The target is a DUF427 domain-containing protein from Paracoccaceae.

Target sequence: MTTITIRPAAGSYTIRAKGAILGETSRAVELLEGGRAPVIYVPREDMAMAFLDPSDRQTTCPHKGVASYYSVATPEGRLQDVVWSYENPKPGAEGIKGYLAFYPDVMVQRV

Starting minibinder sequence: MKNKEKLLKKIIKIFKSSNDEFNKAKGKLFERLLKKADSDEKKEHILRLAVEQLEKYLPKDYKKIKKEIEEVMAQ

The predicted pose of the binder on its target:
């Protein structure tokens, strides 16, 4: 059985794309799933959502539900589908509802 | 410090007054971060980020207040 653990991520994180600051948070959480590396999820209220364009892409995780995607638009360029969120997560993943996670194209740096 | 916080508020106003939606959104972000900051260390970190972003995205405005920035940041 795959166990999902969601816990506070220690410290503060700065979120950047192509040099632009997209957000900073001291309220990030870690999602741990099996033996995989933890994934940092950021509350959207700590993000400049104006830089994020909703996408038609969706994927389904059997354990977390349907992921929606966003692209990042900056003056330096656009990064397609590099942000995801579970807007209506399955039970056990409610701690990341509406939070944002990022592909490596978006730098998530602990301060 | 009062001077560092005043400078940060000035930079936020510059961003929020921009005709460009990217820069307006950045101003709103820094304003939210300042409101949530509960220590001088956090406020100083936010100021450093704001100065970086001002120089990069609003370089003419940066140049107008560069001397003030240097004086305040040296304190």
């Amino acid at each position: 059985m795959t166990t999902i653990t969601i816990r506070p991520a220690a410290g503060s994180y700065t979120i950047r794309a192509k040099g632009a600051i997209l957000g900073e948070t001291s309220r990030a959480v870690e999602l741990l799933e099996g033996g995989r590396a933890p994934v940092i999820y950021v509350p959207r209220e700590d993000m400049a959502m104006a830089f994020l364009d909703p996408s038609d892409r969706q994927t389904t995780c059997p354990h977390k539900g349907v992921a929606s995607y966003y692209s990042v638009a900056t003056p330096e360029g656009r990064l397609q589908d590099v942000v995801w969120s579970y807007e209506n997560p399955k039970p056990g993943a409610e701690g990341i509802k509406g939070y944002l996670a990022f592909y490596p194209d978006v730098m998530v740096q602990r301060v | 410090m009062k001077n560092k916080e005043k400078l940060l508020k000035k930079i936020i106003k510059i961003f929020k007054s921009s005709n460009d939606e990217f820069n307006k959104a950045k101003g709103k972000l820094f304003e939210r971060l300042l409101k949530k900051a509960d220590s001088d260390e956090k406020k100083e970190h936010i100021l450093r980020l704001a100065v970086e972003q001002l120089e990069k995205y609003l370089p003419k405005d940066y140049k107008k207040i560069k001397k003030e920035i240097e004086e305040v940041m040296a304190q």

All structures and binding outcomes here are a model's predictions, computed and not measured.

Trial 1 makes two replacements in helix 2 of the starting design, the first reference: F22L and L33V. Binder F22 rests against target F51, T74 and P75, and binder L33 against target E24. The variant scores far below the reference and has no reliable bound pose. Both side chains shrink, so lost packing is a likely cause, though neither can be singled out.

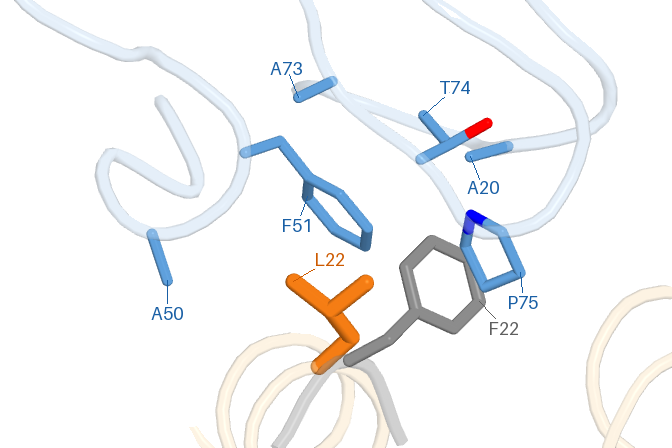
F22L near target F51, T74 and P75, with the old side chain in gray, the new one in orange and target residues in blue. Throughout, dashed lines are the polar contacts of just the one model drawn; the text goes by what most predictions agree on, which may be fewer bonds.

Trial 2 pairs L29S with L49Y. Binder L29 lies against target G23 and A48, while L49, on binder helix 3, grazes target R16, I21 and E24. The pair underperforms heavily in silico, and its placement is uncertain. Serine may give up a nonpolar contact, tyrosine may crowd its site, or both.

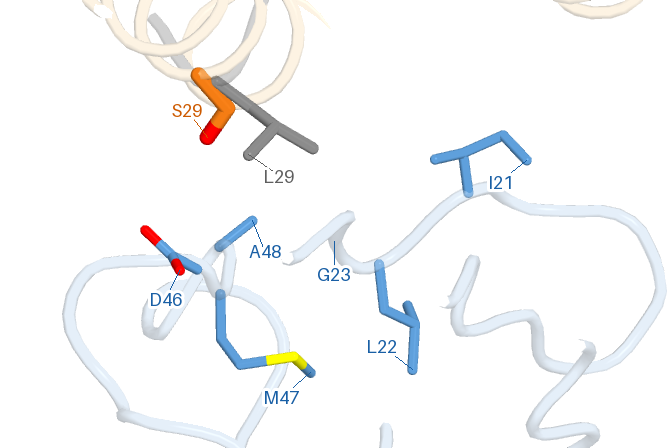
L29S, overlaid on the reference pose, near target G23, M47 and A48.

Trial 3 tests K36R and V51I. Binder K36 forms a salt bridge with target D46, close to the positive target R27, and binder V51 has no lasting target contact. The variant scores about level with the reference and is not kept. Arginine retains both the bridge and the nearby like charge, which probably explains the tie.

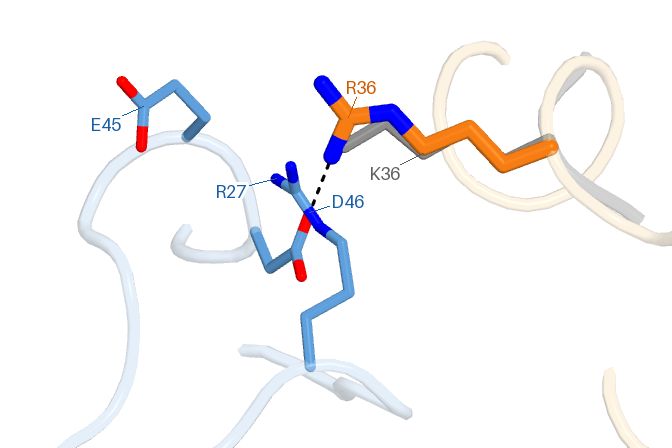
K36R beside target R27, E45 and D46.

Trial 4 makes the single replacement K42L, at a helix 3 lysine with no consistent target contact. It scores far below the reference, with no dependable pose. The contacts do not explain this, although the lysine's charge may matter over a longer range.

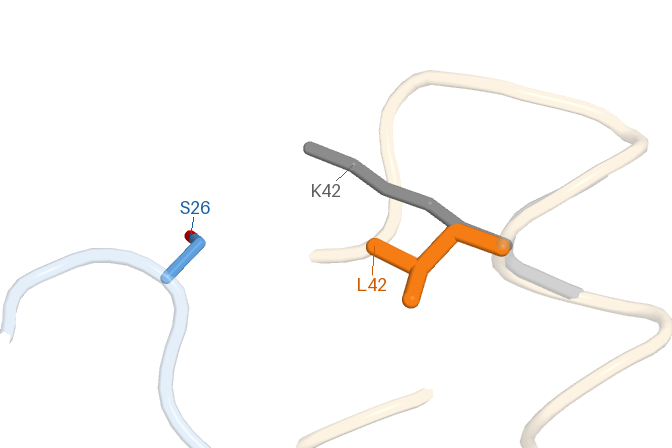
K42L, overlaid on the reference pose, with target S26.

Trial 5 combines K26Y and H45E. Binder K26 brushes target A20, I21 and F51, and binder H45 hydrogen-bonds to target E24 and touches target V111. The variant underperforms in silico. The tyrosine packs against target I21 and F51 and bonds to the I21 backbone, but the glutamate puts a negative charge beside target E24. Elsewhere, binder K42 and L49 gain contacts, while binder Q53 and Y57 lose bonds to the target backbone. Repulsion and those lost bonds plausibly outweigh the gains.

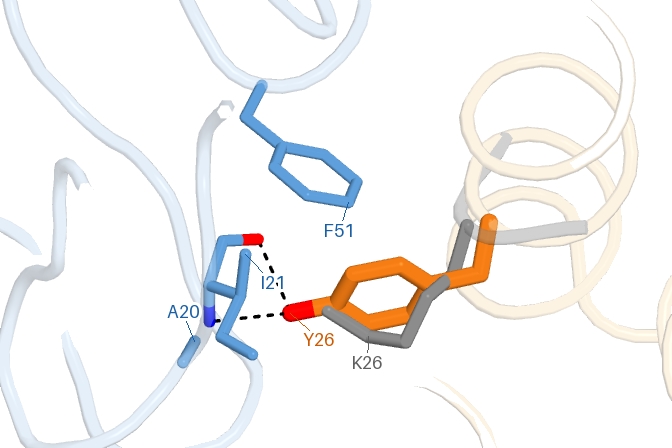
K26Y beside target A20, I21 and F51.

Trial 6 tests L49A alone, at the leucine that lightly touches target R16, I21 and E24. The result scores far below the reference, and no convincing complex emerges. The leucine's bulk seems to matter more than its light contacts suggest, perhaps by filling space at the interface or supporting the binder's fold.

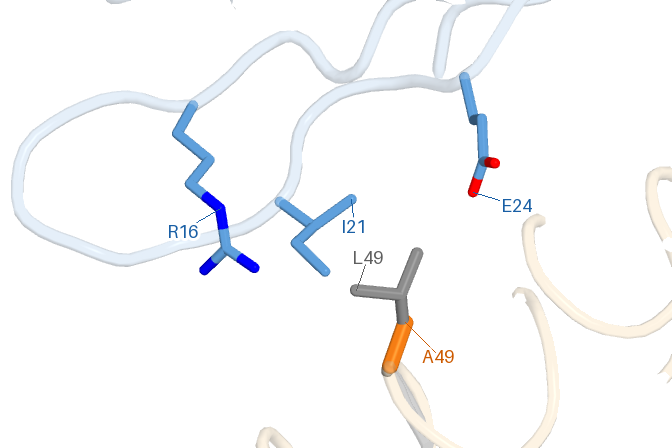
L49A near target R16, I21 and E24.

Trial 7 introduces K26R in helix 2, where the lysine only skims target A20, I21 and F51. It scores above the reference and takes its place. The arginine packs against target F51, probably because its flat guanidinium group offers an aromatic ring more surface than lysine does.

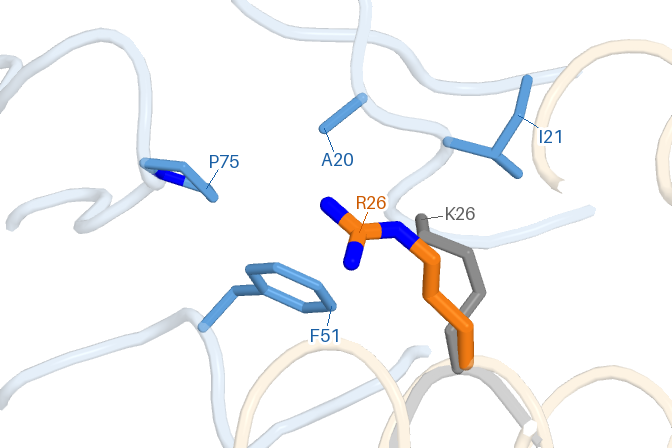
K26R with target A20, I21, F51 and P75.

Trial 8, with binder R26 carried forward, applies L33Y to the leucine lying against target E24. The variant underperforms by a wide margin in silico. The tyrosine nevertheless touches target G23 and E24 and hydrogen-bonds to the backbone of target E24 and D46. Binder L29 loses its contact with target G23, so the larger ring may disturb its neighbor's fit at a cost the new bonds do not repay.

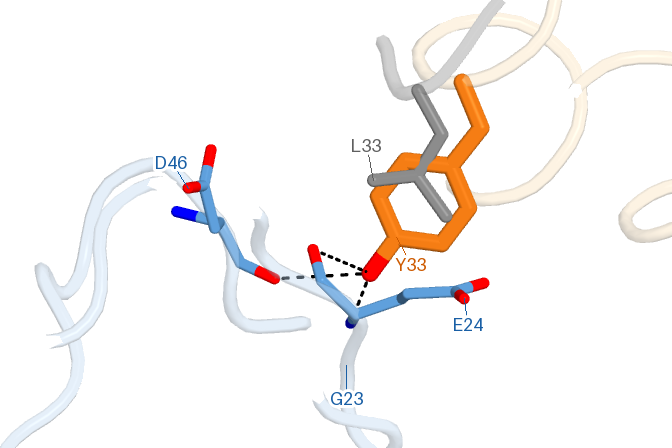
L33Y beside target G23, E24 and D46.

Trial 9 groups L29A, L33Y and K42R. Binder L29 contacts target G23 and A48, binder L33 contacts target E24, and binder K42 just reaches target S26. The set scores far below the reference and cannot be placed reliably. Any room that alanine opens appears not to rescue the tyrosine, and trimming binder L29 may carry its own cost.

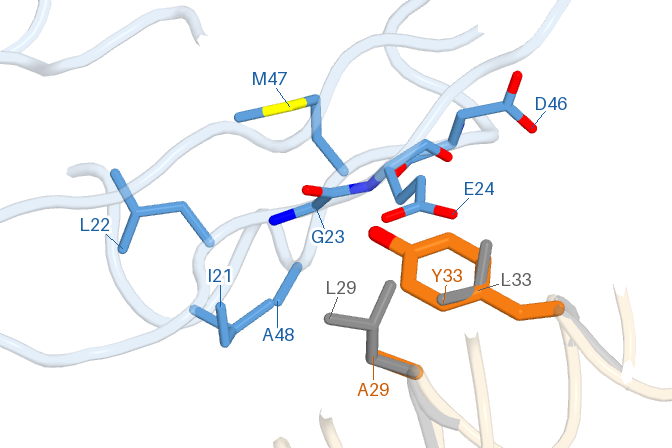
L33Y and L29A, overlaid on the reference pose, near target G23, E24, D46 and A48.

Trial 10 makes the replacements F22L, R26Y and E52K. Binder F22 sits against target F51, A73, T74 and P75, binder R26 shares target F51, and binder E52 forms a salt bridge with target R16. In silico the variant underperforms severely, leaving no trustworthy pose. A lysine facing an arginine and a smaller side chain at binder position 22 are both plausible causes.

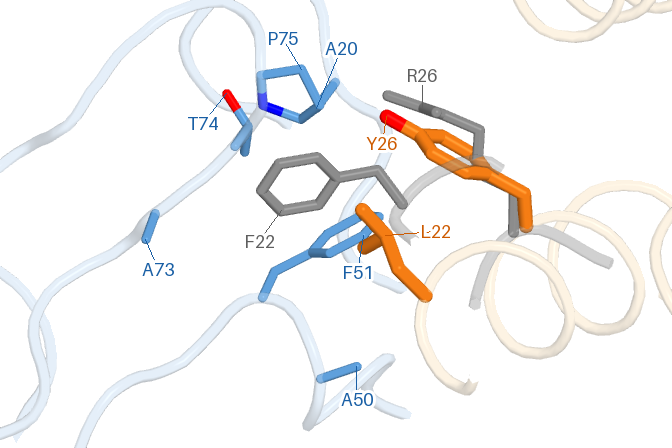
F22L and R26Y near target F51, A73, T74 and P75.

Trial 11 puts two phenylalanines into helix 2 through E21F and L29F. Binder E21 has no stable target contact, and binder L29 lies on target G23 and A48. The variant outperforms in silico and becomes the reference. Binder F21 now reaches target A50, while binder F29 keeps the leucine's partners and adds target M47. Glycine and alanine leave room for a broad ring, so wider nonpolar contact is the likely benefit, though this trial cannot divide the credit.

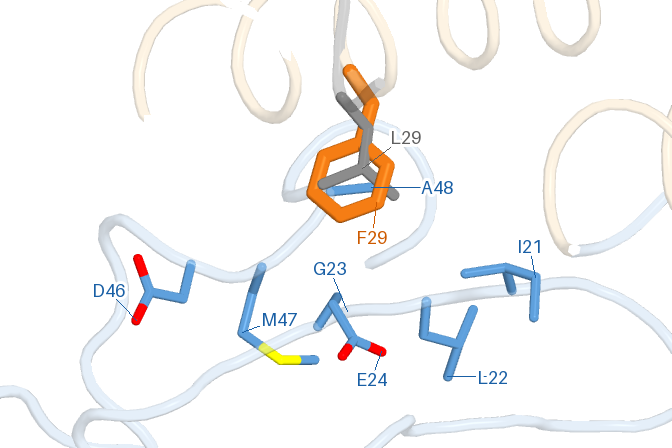
L29F with target G23, M47 and A48.

Trial 12 tests E52R alone, at the helix 3 glutamate paired with target R16. It scores far below the reference, and its binding position is unresolved. Turning an attraction into a repulsion is the likely reason, and would also fit the lysine in trial 10.

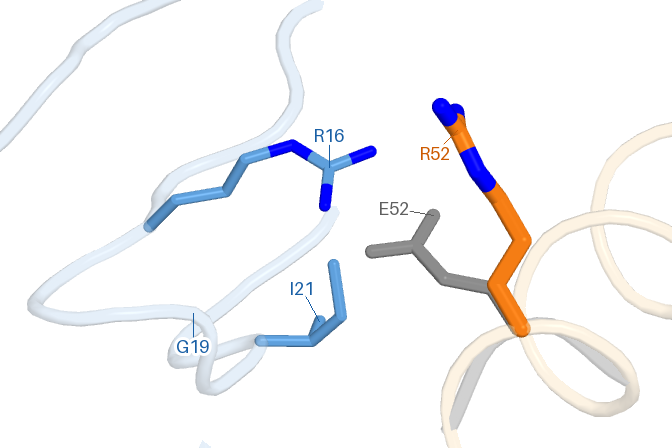
E52R, overlaid on the reference pose, near target R16, G19 and I21.

Trial 13 applies F29L and keeps binder F21. The ring being replaced covers target G23, M47 and A48. This variant scores below the reference. Leucine touches target I21, G23 and A48 but misses M47. The comparison isolates a benefit from binder F29, probably its broader reach, and leaves the value of binder F21 open.

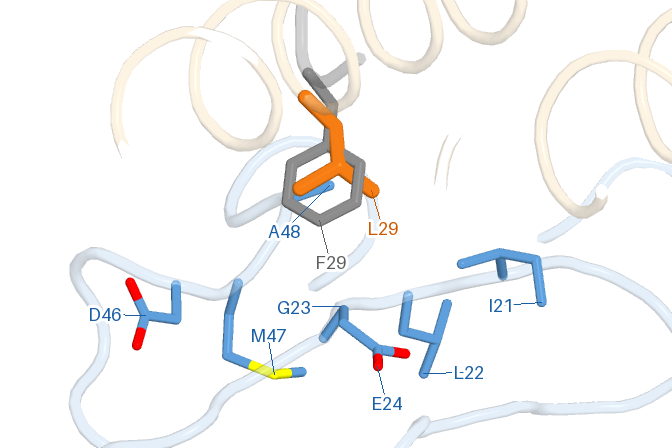
F29L with target I21, G23, M47 and A48.

Trial 14 brings together L33K, H45S and L49W. All three original residues touch target E24. Binder H45 also hydrogen-bonds to target T14 and E24 and contacts target V111, and binder L49 now packs against target T14 and I21 as well. The variant underperforms greatly in silico, without a credible pose. Serine may be too short to keep the histidine's bonds, or tryptophan too large for its site, but the three effects cannot be separated.

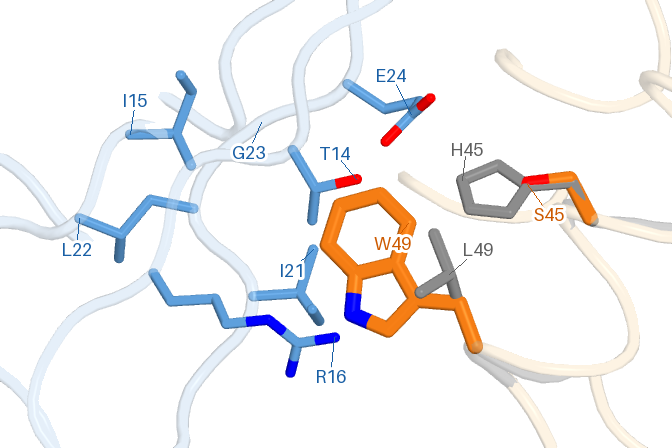
L49W and H45S, overlaid on the reference pose, near target T14, I21 and E24.

Trial 15 couples R26I with F29L, changing the arginine on target F51 and the ring on target G23, M47 and A48. The pair scores below the reference. Isoleucine still meets target F51, now joined by binder A25, but leucine again misses target M47, and binder R32 loses its bond to the backbone of target E45. Given trial 13, F29L could account for the drop, so the effect of R26I is unclear.

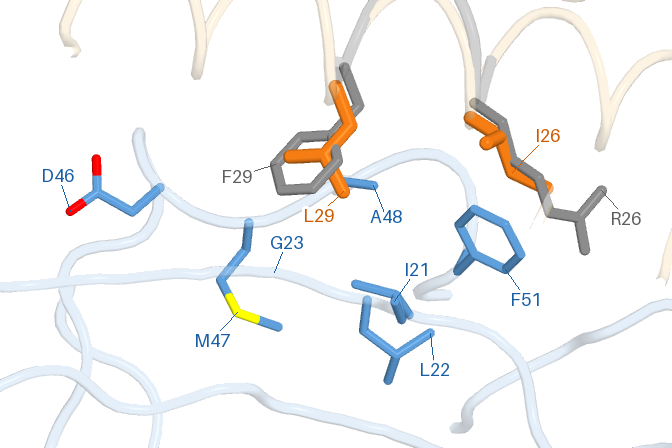
F29L and R26I near target G23, M47, A48 and F51.

Trial 16 changes neighbors in helix 3 with E52P and Q53R. Binder E52 pairs with target R16, and binder Q53 hydrogen-bonds to the backbone of target G19 and I21. The variant scores far below the reference and yields no reliable complex. Proline removes the charge and may distort the helix, while arginine may be unable to reproduce glutamine's bonding geometry.

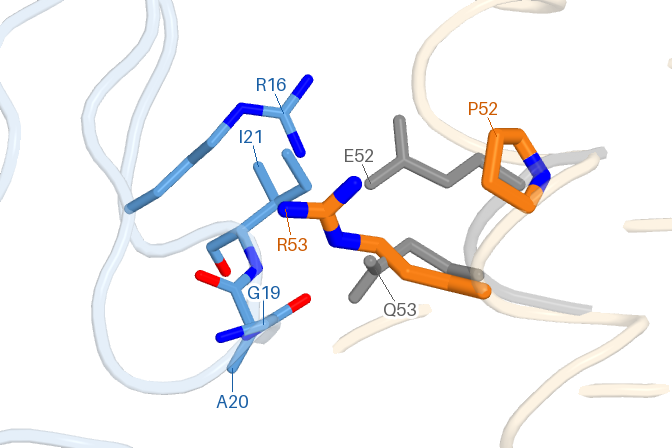
Q53R and E52P, overlaid on the reference pose, near target R16, G19 and I21.

Trial 17 combines A25H, R32K and D38K. Binder A25 lightly touches target A50 and F51, binder R32 bonds to the backbone of target E45 and M47, and binder D38 sits in a loop with no regular target contact. The variant outperforms in silico, and all three replacements pass into the reference. The histidine packs against target A50 and F51, binder K32 keeps only the E45 bond, and binder K38 stays unengaged. Binder F21 gains target F51, and binder F29 gains target I21 and L22. Meanwhile, binder R26 leaves target F51, binder H45 loses its hydrogen bond to target E24, and binder K56 loses its salt bridge to target E76. Fuller packing along helix 2 may outweigh these losses, but no single replacement can claim the gain.

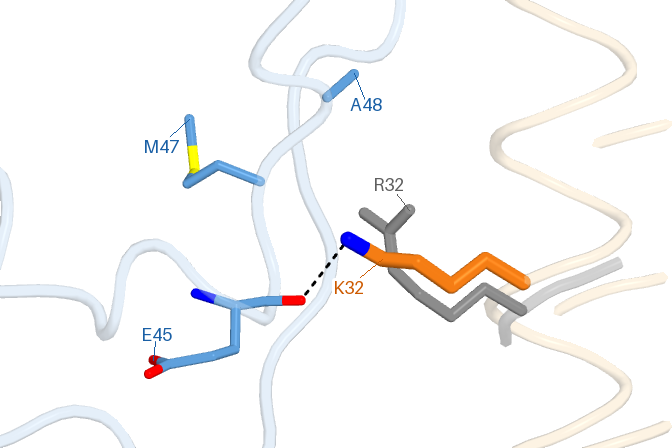
R32K beside target E45, M47 and A48.

Trial 18 tests L33D, K42D and K56Q. Binder L33 touches target E24, binder K42 now forms a salt bridge with that glutamate and a hydrogen bond with target S26, and binder K56 rests on target G19. The set scores far below the reference, with no dependable placement. Two new carboxylates near target E24 would probably repel it, though the part played by each replacement is unknown.

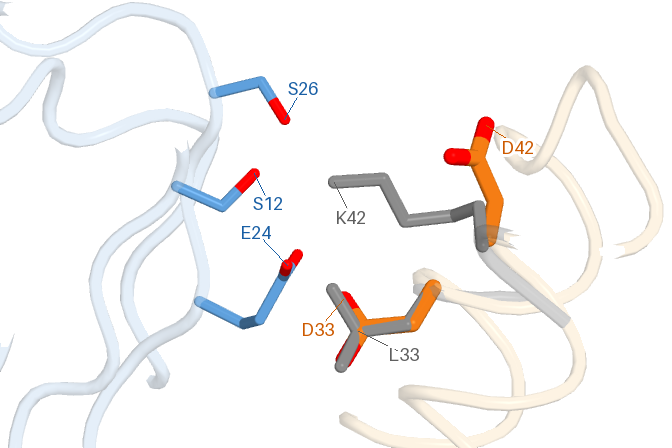
K42D and L33D, overlaid on the reference pose, near target S12, E24 and S26.

The best design overall comes from trial 17. It carries E21F, A25H, K26R, L29F, R32K and D38K, scores far above the start, and has a confidently predicted interface.

Final sequence: MKNKEKLLKKIIKIFKSSNDFFNKHRGKFFEKLLKKAKSDEKKEHILRLAVEQLEKYLPKDYKKIKKEIEEVMAQ

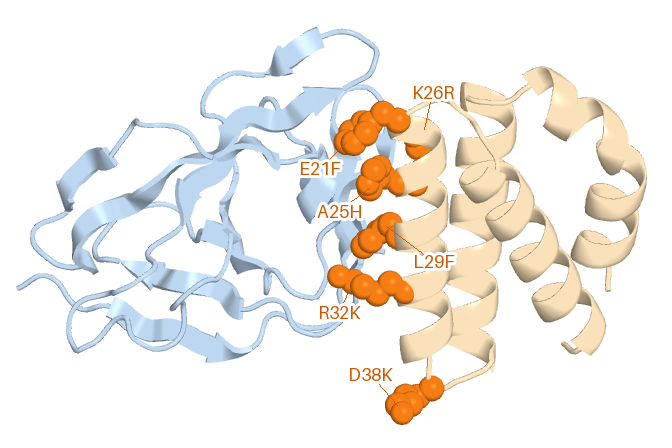
The whole final complex, with the target in pale blue, the binder in pale orange and side chains that differ from the start as orange spheres.

Against this target, the predictions favor broad rings along binder helix 2. Binder F21, F22 and H25 gather around target F51, and binder F29 spans target I21 to G23 and D46 to A48. Single replacements support phenylalanine over leucine at binder position 29 and arginine over lysine at 26, although that arginine's contact with target F51 is absent from the final model. Extra bulk is not favored everywhere: binder position 33 does best with leucine among the residues tried. Lysine and arginine both appear to suit binder position 36, opposite target D46.

On helix 3, the predictions favor matched charges around a nonpolar center, with binder K42 and H45 beside target E24, binder L49 against target T14 and I21, and binder E52 facing target R16. Binder Q53 and Y57 add hydrogen bonds to the target backbone between K18 and I21, though neither is tested alone. The clearest things to avoid are tyrosine at binder position 33, leucine at 42, alanine at 49 and a positive charge at 52. Combined replacements also argue, less directly, against shrinking binder F22, putting proline in helix 3, or placing acidic side chains near target E24.